Reading a minibinder interface one substitution at a time

A phenylalanine in a loop, with an aspartate and a glycine following it, is the most distinctive residue of this site. It belongs to a Knr4/Smi1-like domain-containing protein from Flavobacteriaceae, the target of a 64-residue minibinder. All structures and binding effects described here come from computation, not from experiment.

Target sequence: MKKITLELQEKKVTLNEINSFEKEYGFKLINSYKSFLTENNGGVPIENIFWDGNIASGVSVFFPLKYGKNSLENTISYLHREDALPKTYFPFASTGGASIYAFSMKKENFGEVYIFNFDGSEPFKITNSFEEFIESLEIDE

Starting binder: SDEEKREIIEKYLKVVEEALEELGDKVSPEKRALVEAFKNSKEKDLDKKIKMVKFLAFLIQFLN

Here is the predicted structure of the unmutated complex.
């Protein structure tokens, strides 16, 4: 998985803190995403465009664990409580517009990355994995 | 009922508009445009509109 650069990160978190979050919220997270979180706790990617040769989509911010108004805890609690995002999907980043990126937590498509749109259009899968998602991030130019 | 769903939509739209007023210039023109697009939306499915306005409330309050 390539390295990307996140600005405006929150305080770093440990693997133990991530494991505690999994227990408290009832999620089993993808190993590559957990490693990513230990290295980059939230922030704004310089590589801010997802591009796979067909779909282009912005990546505005990764949600941090524990810290920040847009923490994973606050984001998940709000979006799931309000039924704005199905509880079987884990939100991990924002496009900056009316959409977010989420992992499927369902058995049949676990770890696949989806865009959830809140402009009336249906969600759709963009990558098979978090690794593929990160590999597809490019600098806007 | 459809009436109850319309009331939920109006309630959350008021939350969004109050947040926009409170935050002022801290809210980007792009986010303001999303709110206007919602207000002008031709979406007929009230359950979808509820999800849309609840997400806008999240966007304005948490992502700035």
């Amino acid at each position: 998985m390539k390295k990307i650069t996140l600005e405006l990160q929150e305080k770093k978190v440990t693997l133990n803190e991530i494991n505690s979050f999994e227990k408290e919220y009832g999620f089993k997270l993808i190993n590559s995403y957990k490693s990513f979180l230990t290295e980059n706790n939230g922030g704004v990617p310089i590589e801010n465009i997802f591009w796979d040769g067909n779909i282009a989509s912005g990546v505005s911010v990764f949600f941090p664990l524990k810290y920040g108004k847009n923490s994973l805890e606050n984001t998940i609690s709000y979006l799931h409580r309000e039924d704005a995002l199905p509880k079987t999907y884990f939100p991990f980043a924002s496009t900056g517009g009316a959409s977010i990126y989420a992992f499927s937590m369902k058995k049949e498509n676990f770890g696949e990355v989806y865009i959830f749109n809140f402009d009336g259009s249906e969600p759709f899968k963009i990558t098979n994995s978090f690794e593929e998602f990160i590999e597809s991030l490019e600098i806007d130019e | 009922s459809d009436e109850e769903k319309r009331e939920i939509i109006e309630k959350y739209l008021k939350v969004v508009e109050e947040a926009l007023e409170e935050l002022g210039d801290k809210v980007s023109p792009e986010k303001r445009a999303l709110v206007e697009a919602f207000k002008n939306s031709k979406e007929k499915d009230l359950d979808k509109k509820i999800k849309m306005v609840k997400f806008l409330a999240f966007l304005i309050q948490f992502l700035n």

At the start, the binder's third helix makes most of the contacts. Its Met52 and Phe55 lie by the target's Phe118 loop, while its Lys54, Phe58 and Phe62 face the target helix bearing Tyr78. Each mutant is made from the current lead, the best design so far.

Carrying Leu63 to Tyr, the binder is predicted to bind worse than the starting design. Leu63, in the binder's terminal loop, rests against target Phe63 and Asn70. The mutant has no reliable pose, so we can only suspect that the ring is too bulky.

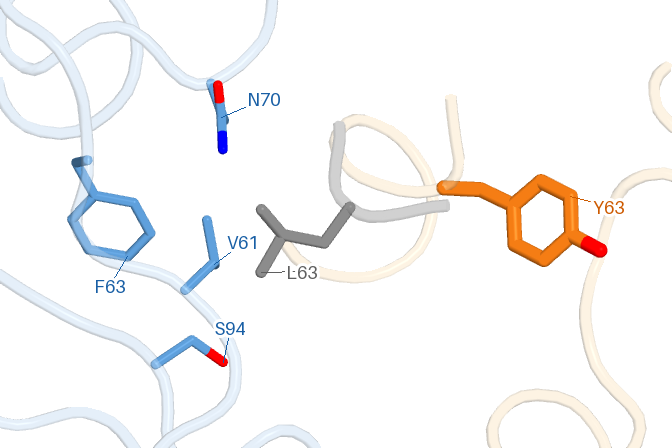
Leu63 to Tyr near target Phe63 and Asn70, with the old side chain gray, the new one orange and target residues blue. Dashes in these pictures mark polar contacts in a single prediction; the discussion ignores those that don't recur across predictions.

Modelling places Leu63 to Met level with the current lead. Methionine keeps both contacts, as suits a flexible, nonpolar side chain of similar size. Leucine stays.

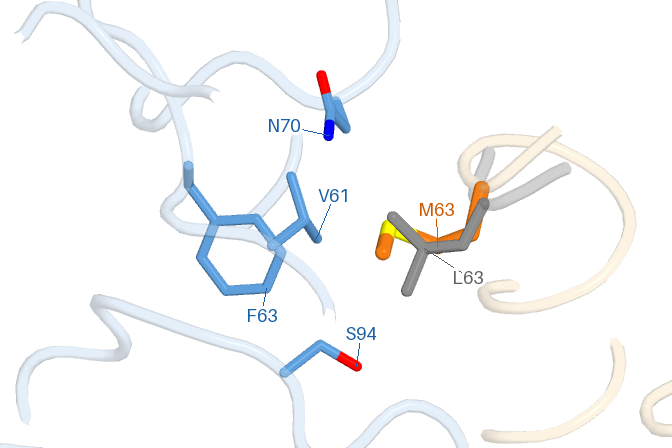
Leu63 to Met near target Phe63 and Asn70.

Compared with the current lead, the binder carrying Gln61 to Leu shows a predicted gain in affinity and replaces it. This third-helix glutamine only grazes target Lys69, whereas leucine hydrogen-bonds to it through the backbone. Since any residue has that backbone, the side chain presumably acts indirectly, perhaps by steadying the helix end.

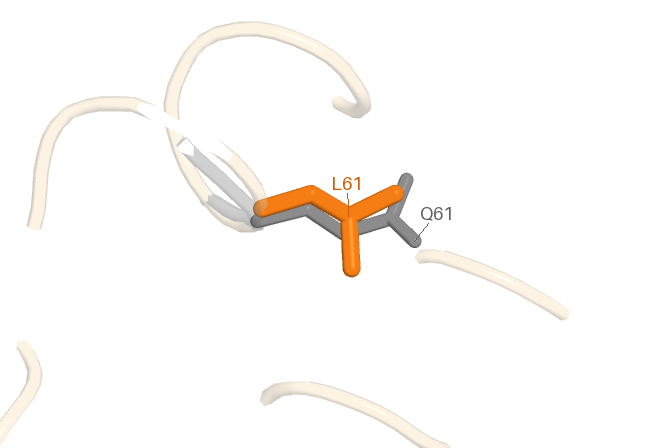
Gln61 to Leu, with no target residue near enough to draw.

With Phe55 to Val, the binder is expected to bind far worse than the current lead. The ring lies against target Ala98, Ser99, Ile100 and Phe118, and with valine no dependable pose emerges. A short, beta-branched residue probably reaches this patch poorly and also suits a helix less well.

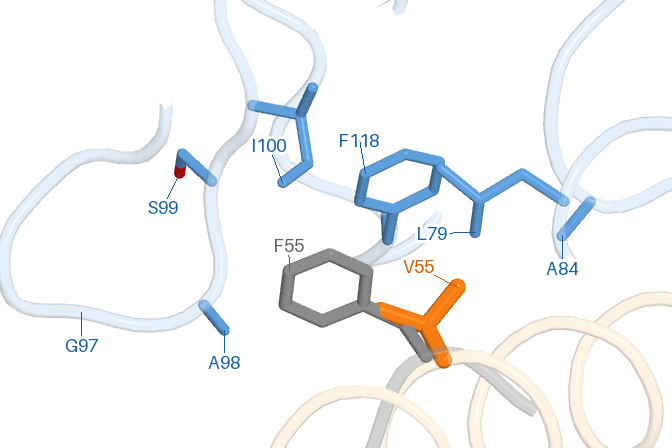
Phe55 to Val near target Ala98, Ile100 and Phe118.

Lys51 to Gln is computed to be about level with the current lead and is not kept. Both side chains merely brush target Asp83 and Phe118, with glutamine also skimming Ala84. Binder Lys48 gains a hydrogen bond to the target's Gly120 backbone, without evident benefit.

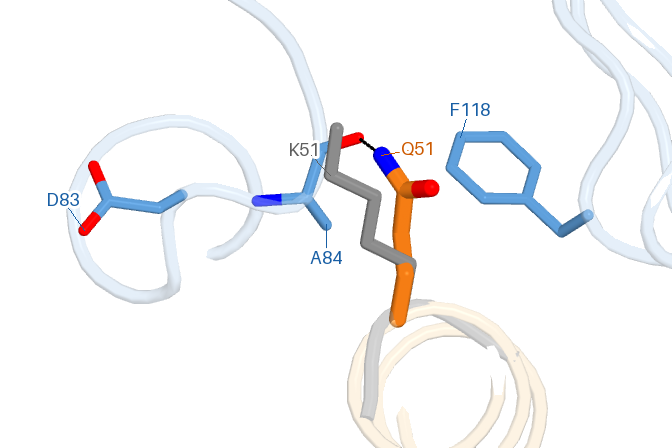
Lys51 to Gln near target Asp83, Ala84 and Phe118.

The mutant combining Lys54 to His and Phe62 to His shows a predicted loss of affinity. His54 still touches target Tyr78 and Glu82 but gives up lysine's salt bridge to Glu82. His62 keeps target Tyr78 and loses Asn74. Either loss could matter, and this mutant cannot separate them.

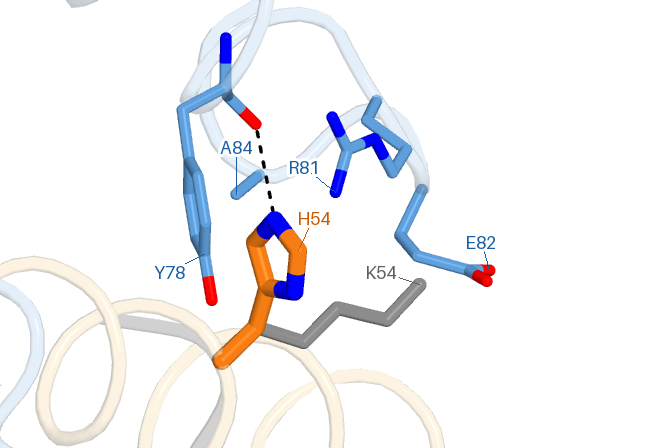
Lys54 to His near target Tyr78 and Glu82.

Carrying Met52 to Lys, the binder is predicted to bind worse than the current lead. Methionine packs against target Asp119, while lysine instead hydrogen-bonds to the backbone of Asn117. A nearby acid does not guarantee a salt bridge, and the lost packing seems worth more than the new bond.

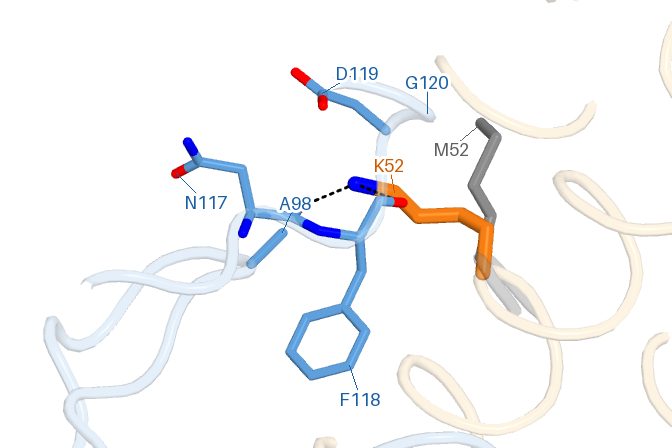
Met52 to Lys near target Asn117, Phe118 and Asp119.

Modelling puts Tyr12 to Asn on a par with the current lead, which stands. From the binder's first helix, tyrosine touches and hydrogen-bonds to target Glu82, while asparagine makes no lasting contact. That bond appears dispensable, although a new one from binder Lys48 to the target's Gly120 backbone may compensate.

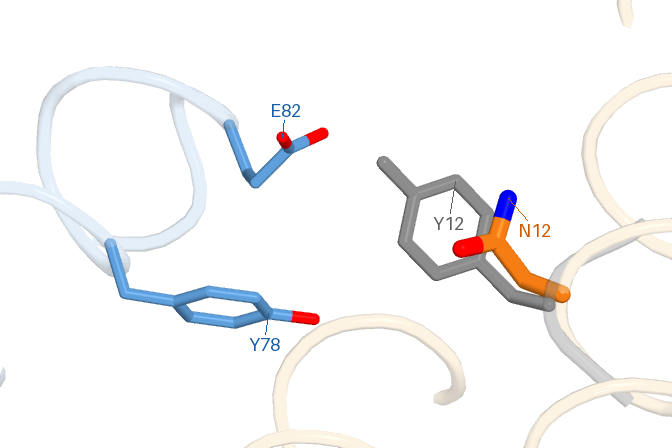
Tyr12 to Asn near target Tyr78 and Glu82.

Relative to the current lead, Ala57 to Gly together with Leu63 to Pro brings a large predicted loss of affinity. Binder Ala57 hardly meets target Tyr78, Leu63 contacts target Phe63 and Asn70, and the mutant has no trustworthy pose. Glycine can loosen a helix and proline restricts the backbone, so either may be responsible.

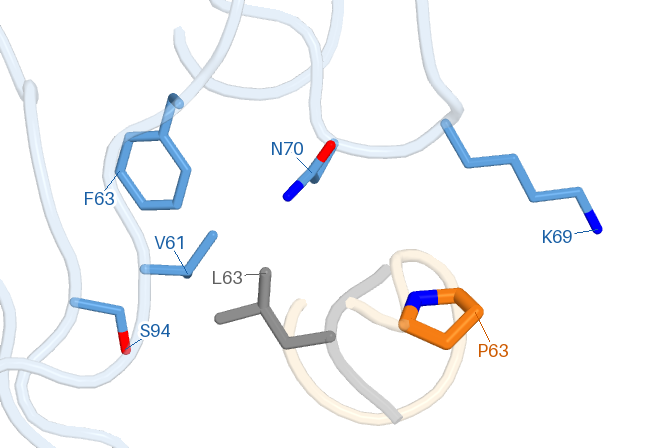
Leu63 to Pro near target Phe63 and Asn70.

With Leu63 to Ile, the binder is expected to bind worse than the current lead. Isoleucine holds target Phe63 but loses Asn70. Since methionine is tolerated and tyrosine is not, the position seems to prefer a medium-sized nonpolar chain without branching next to the backbone.

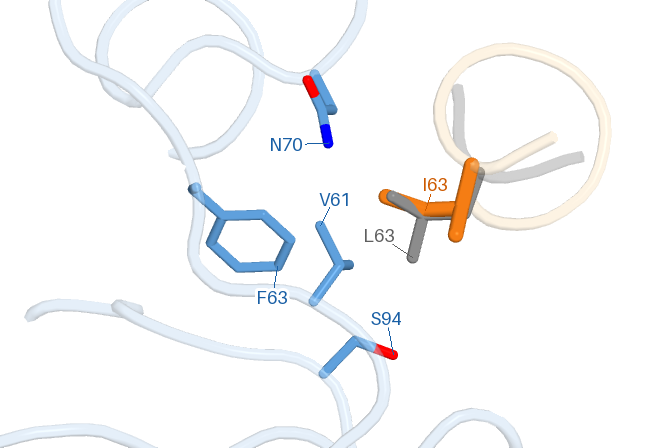
Leu63 to Ile near target Phe63 and Asn70.

Phe55 to His is computed to fall far below the current lead. No credible pose replaces the contacts with target Ala98, Ser99, Ile100 and Phe118. Histidine retains a ring, but its polar nitrogens are probably costly to bury against this largely nonpolar patch.

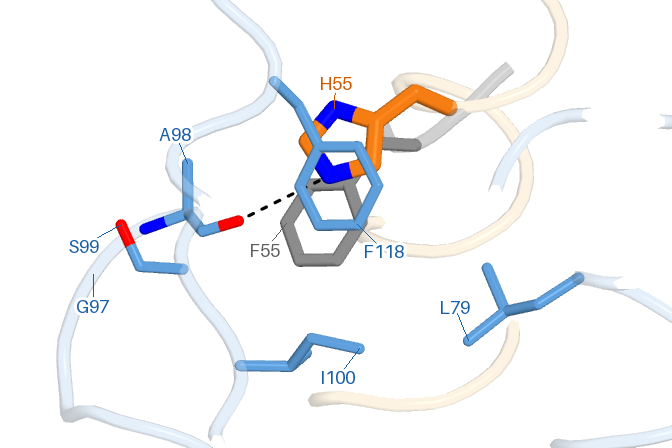
Phe55 to His near target Ala98, Ile100 and Phe118.

The mutant pairing Tyr12 to Phe with Phe55 to Leu shows a predicted gain in affinity and becomes the current lead. Phe12 still touches target Glu82, without the hydrogen bond. Leu55 keeps target Phe118 and exchanges Ala98, Ser99 and Ile100 for Ala84. Meanwhile binder Met52 and Leu56 reach Phe118, and binder Phe58 reaches Ile100. The helix appears to settle differently, though neither substitution can be credited alone. Position 55 evidently need not be aromatic.

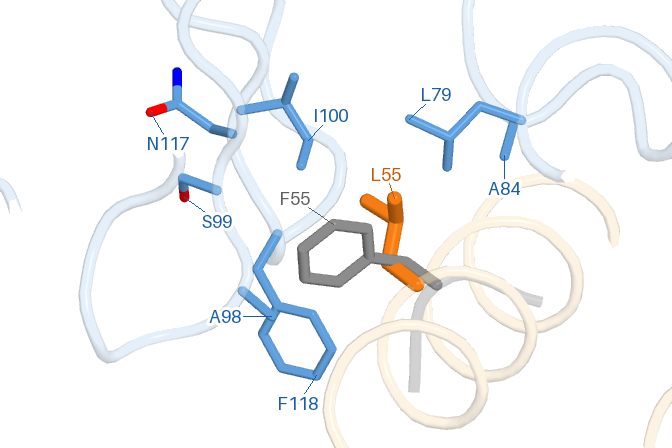
Phe55 to Leu near target Ala84, Ile100 and Phe118.

Carrying Leu59 to Ala, the binder is predicted to bind better, and this mutant takes over as the current lead. Alanine preserves leucine's contact with target Ala98. Glu30, on the binder's second helix, now lies against target Gly96 and Gly97 and hydrogen-bonds to the Gly97 backbone. Removing bulk plausibly lets this loop come closer.

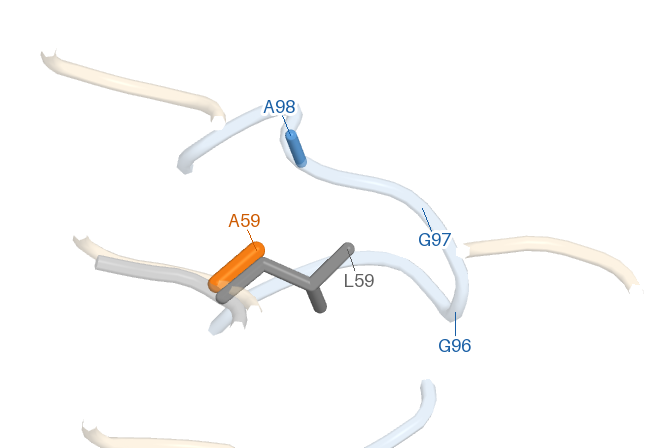
Leu59 to Ala near target Gly96, Gly97 and Ala98.

Modelling places Phe62 to Ile below the current lead. Near the end of the third helix, phenylalanine spans target Lys69, Asn74 and Tyr78, whereas isoleucine touches only Asn70. A broad nonpolar ring seems to cover this surface best.

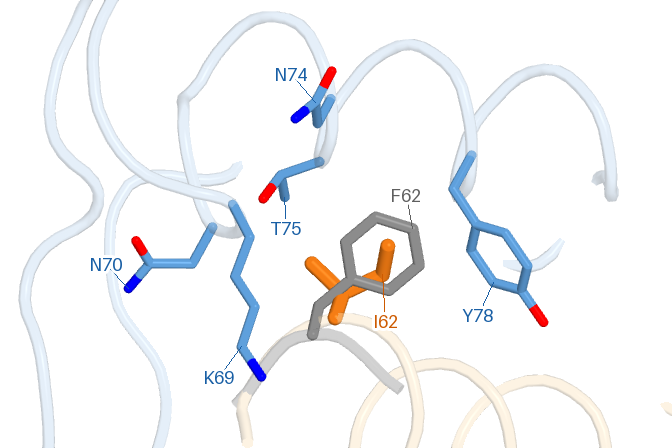
Phe62 to Ile near target Lys69, Asn70, Asn74 and Tyr78.

Compared with the current lead, Ala59 to Phe gives a predicted loss of affinity. The ring keeps target Ala98 and adds Gly96, but binder Glu30 loses its contacts with Gly96 and Gly97. Alanine thus outperforms both leucine and phenylalanine, which suggests that bulk here holds the second helix away from the loop.

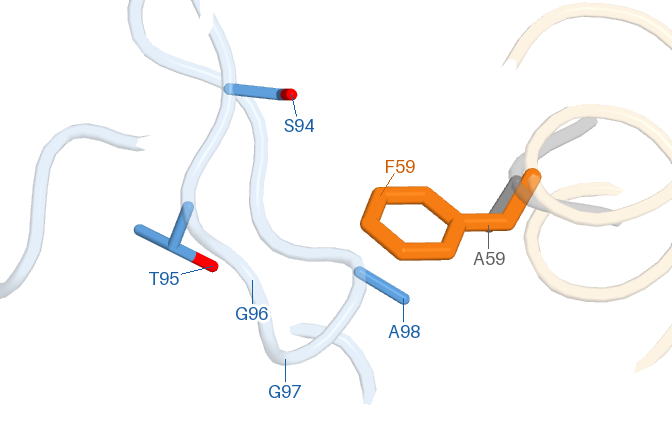
Ala59 to Phe near target Gly96, Gly97 and Ala98.

With Met52 to Tyr, the binder is expected to bind far worse than the current lead. Methionine now touches target Phe118 and Asp119, and tyrosine keeps only Phe118. Binder Phe38 and Leu56 also lose Phe118, and binder Phe12 loses target Glu82. The rigid ring probably disturbs its neighbours. Taken with lysine, this points to a need for a slender, uncharged side chain.

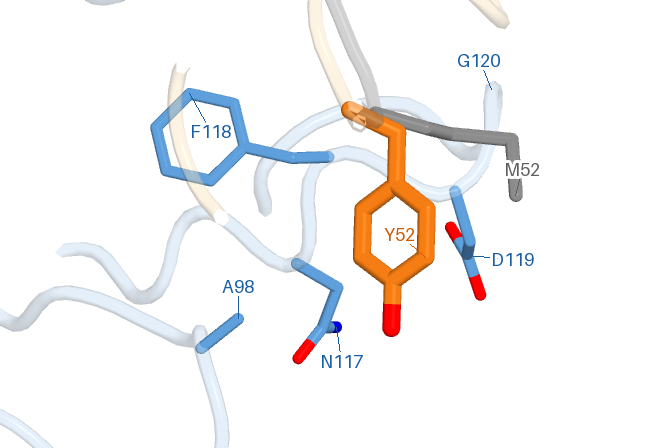
Met52 to Tyr near target Phe118 and Asp119.

Leu55 to Pro combined with Phe58 to Tyr is computed to lie far below the current lead. Pro55 retains target Ala84 and Phe118, but proline within a helix breaks backbone hydrogen bonding. Tyr58 gains a hydrogen bond to target Thr75 and keeps Tyr78, while losing target Phe63, Leu79 and Ile100. Binder Leu34 and Phe38 also lose Phe118. A distorted helix, a hydroxyl in a nonpolar pocket, or both could explain the drop.

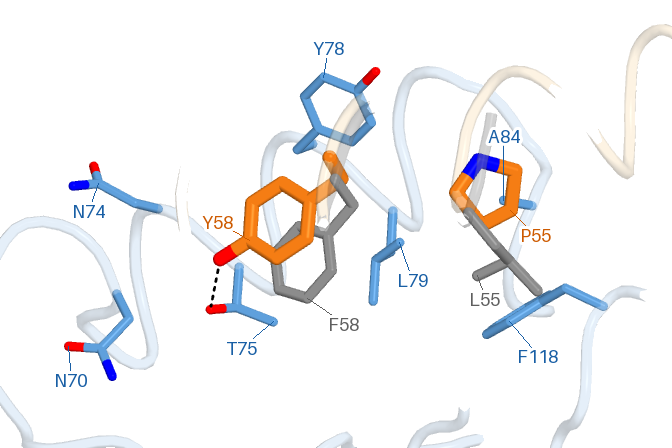
Leu55 to Pro and Phe58 to Tyr near target Thr75, Tyr78, Leu79 and Phe118.

Relative to the current lead, the binder carrying Leu34 to Glu shows a predicted gain in affinity and is kept. This second-helix leucine touches target Gly97, Ala98 and Phe118. Glutamate still packs against Gly97 and Phe118 and hydrogen-bonds to the Ala98 backbone, while binder Lys31 gains contact with Gly97. A glycine-rich loop leaves its backbone accessible, which likely rewards a polar partner.

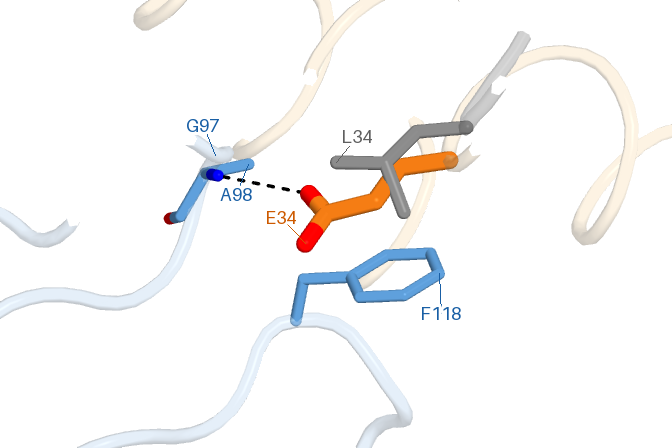
Leu34 to Glu near target Gly97, Ala98 and Phe118.

This last mutant is the best design overall. It carries Tyr12 to Phe, Leu34 to Glu, Phe55 to Leu, Leu59 to Ala and Gln61 to Leu. Its modelled interface is confident, and it is predicted to bind far better than the starting design.

Final binder: SDEEKREIIEKFLKVVEEALEELGDKVSPEKRAEVEAFKNSKEKDLDKKIKMVKLLAFAILFLN

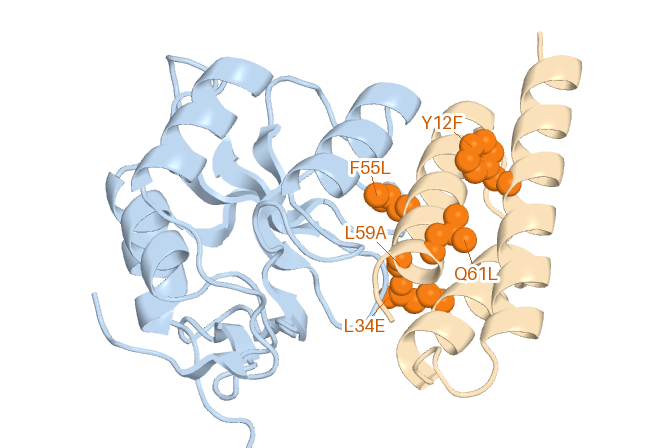
The final complex, with the target pale blue, the binder pale orange and side chains that differ from the start as orange spheres.

For this target, the predictions favor a nonpolar face on the binder's third helix. Phe58 sits among target Phe63, Thr75, Tyr78, Leu79 and Ile100, with Phe62 covering Asn74 and Tyr78. Binder Met52, Leu55 and Leu56 lie around target Phe118 and Ala84, and position 63 takes leucine or methionine. Leucine is preferred to glutamine at 61. Polar groups belong at the edges, with binder Lys54 paired to target Glu82, and binder Glu30, Lys31 and Glu34 bonding to the backbone from target Gly96 to Ala98. A small residue at 59 appears to leave room for that approach.

The predictions disfavor bulk at 59, lysine or tyrosine at 52, valine or histidine at 55, isoleucine at 62, and isoleucine or tyrosine at 63. Proline and glycine in or just after the third helix also look risky, though they appear only in double mutants.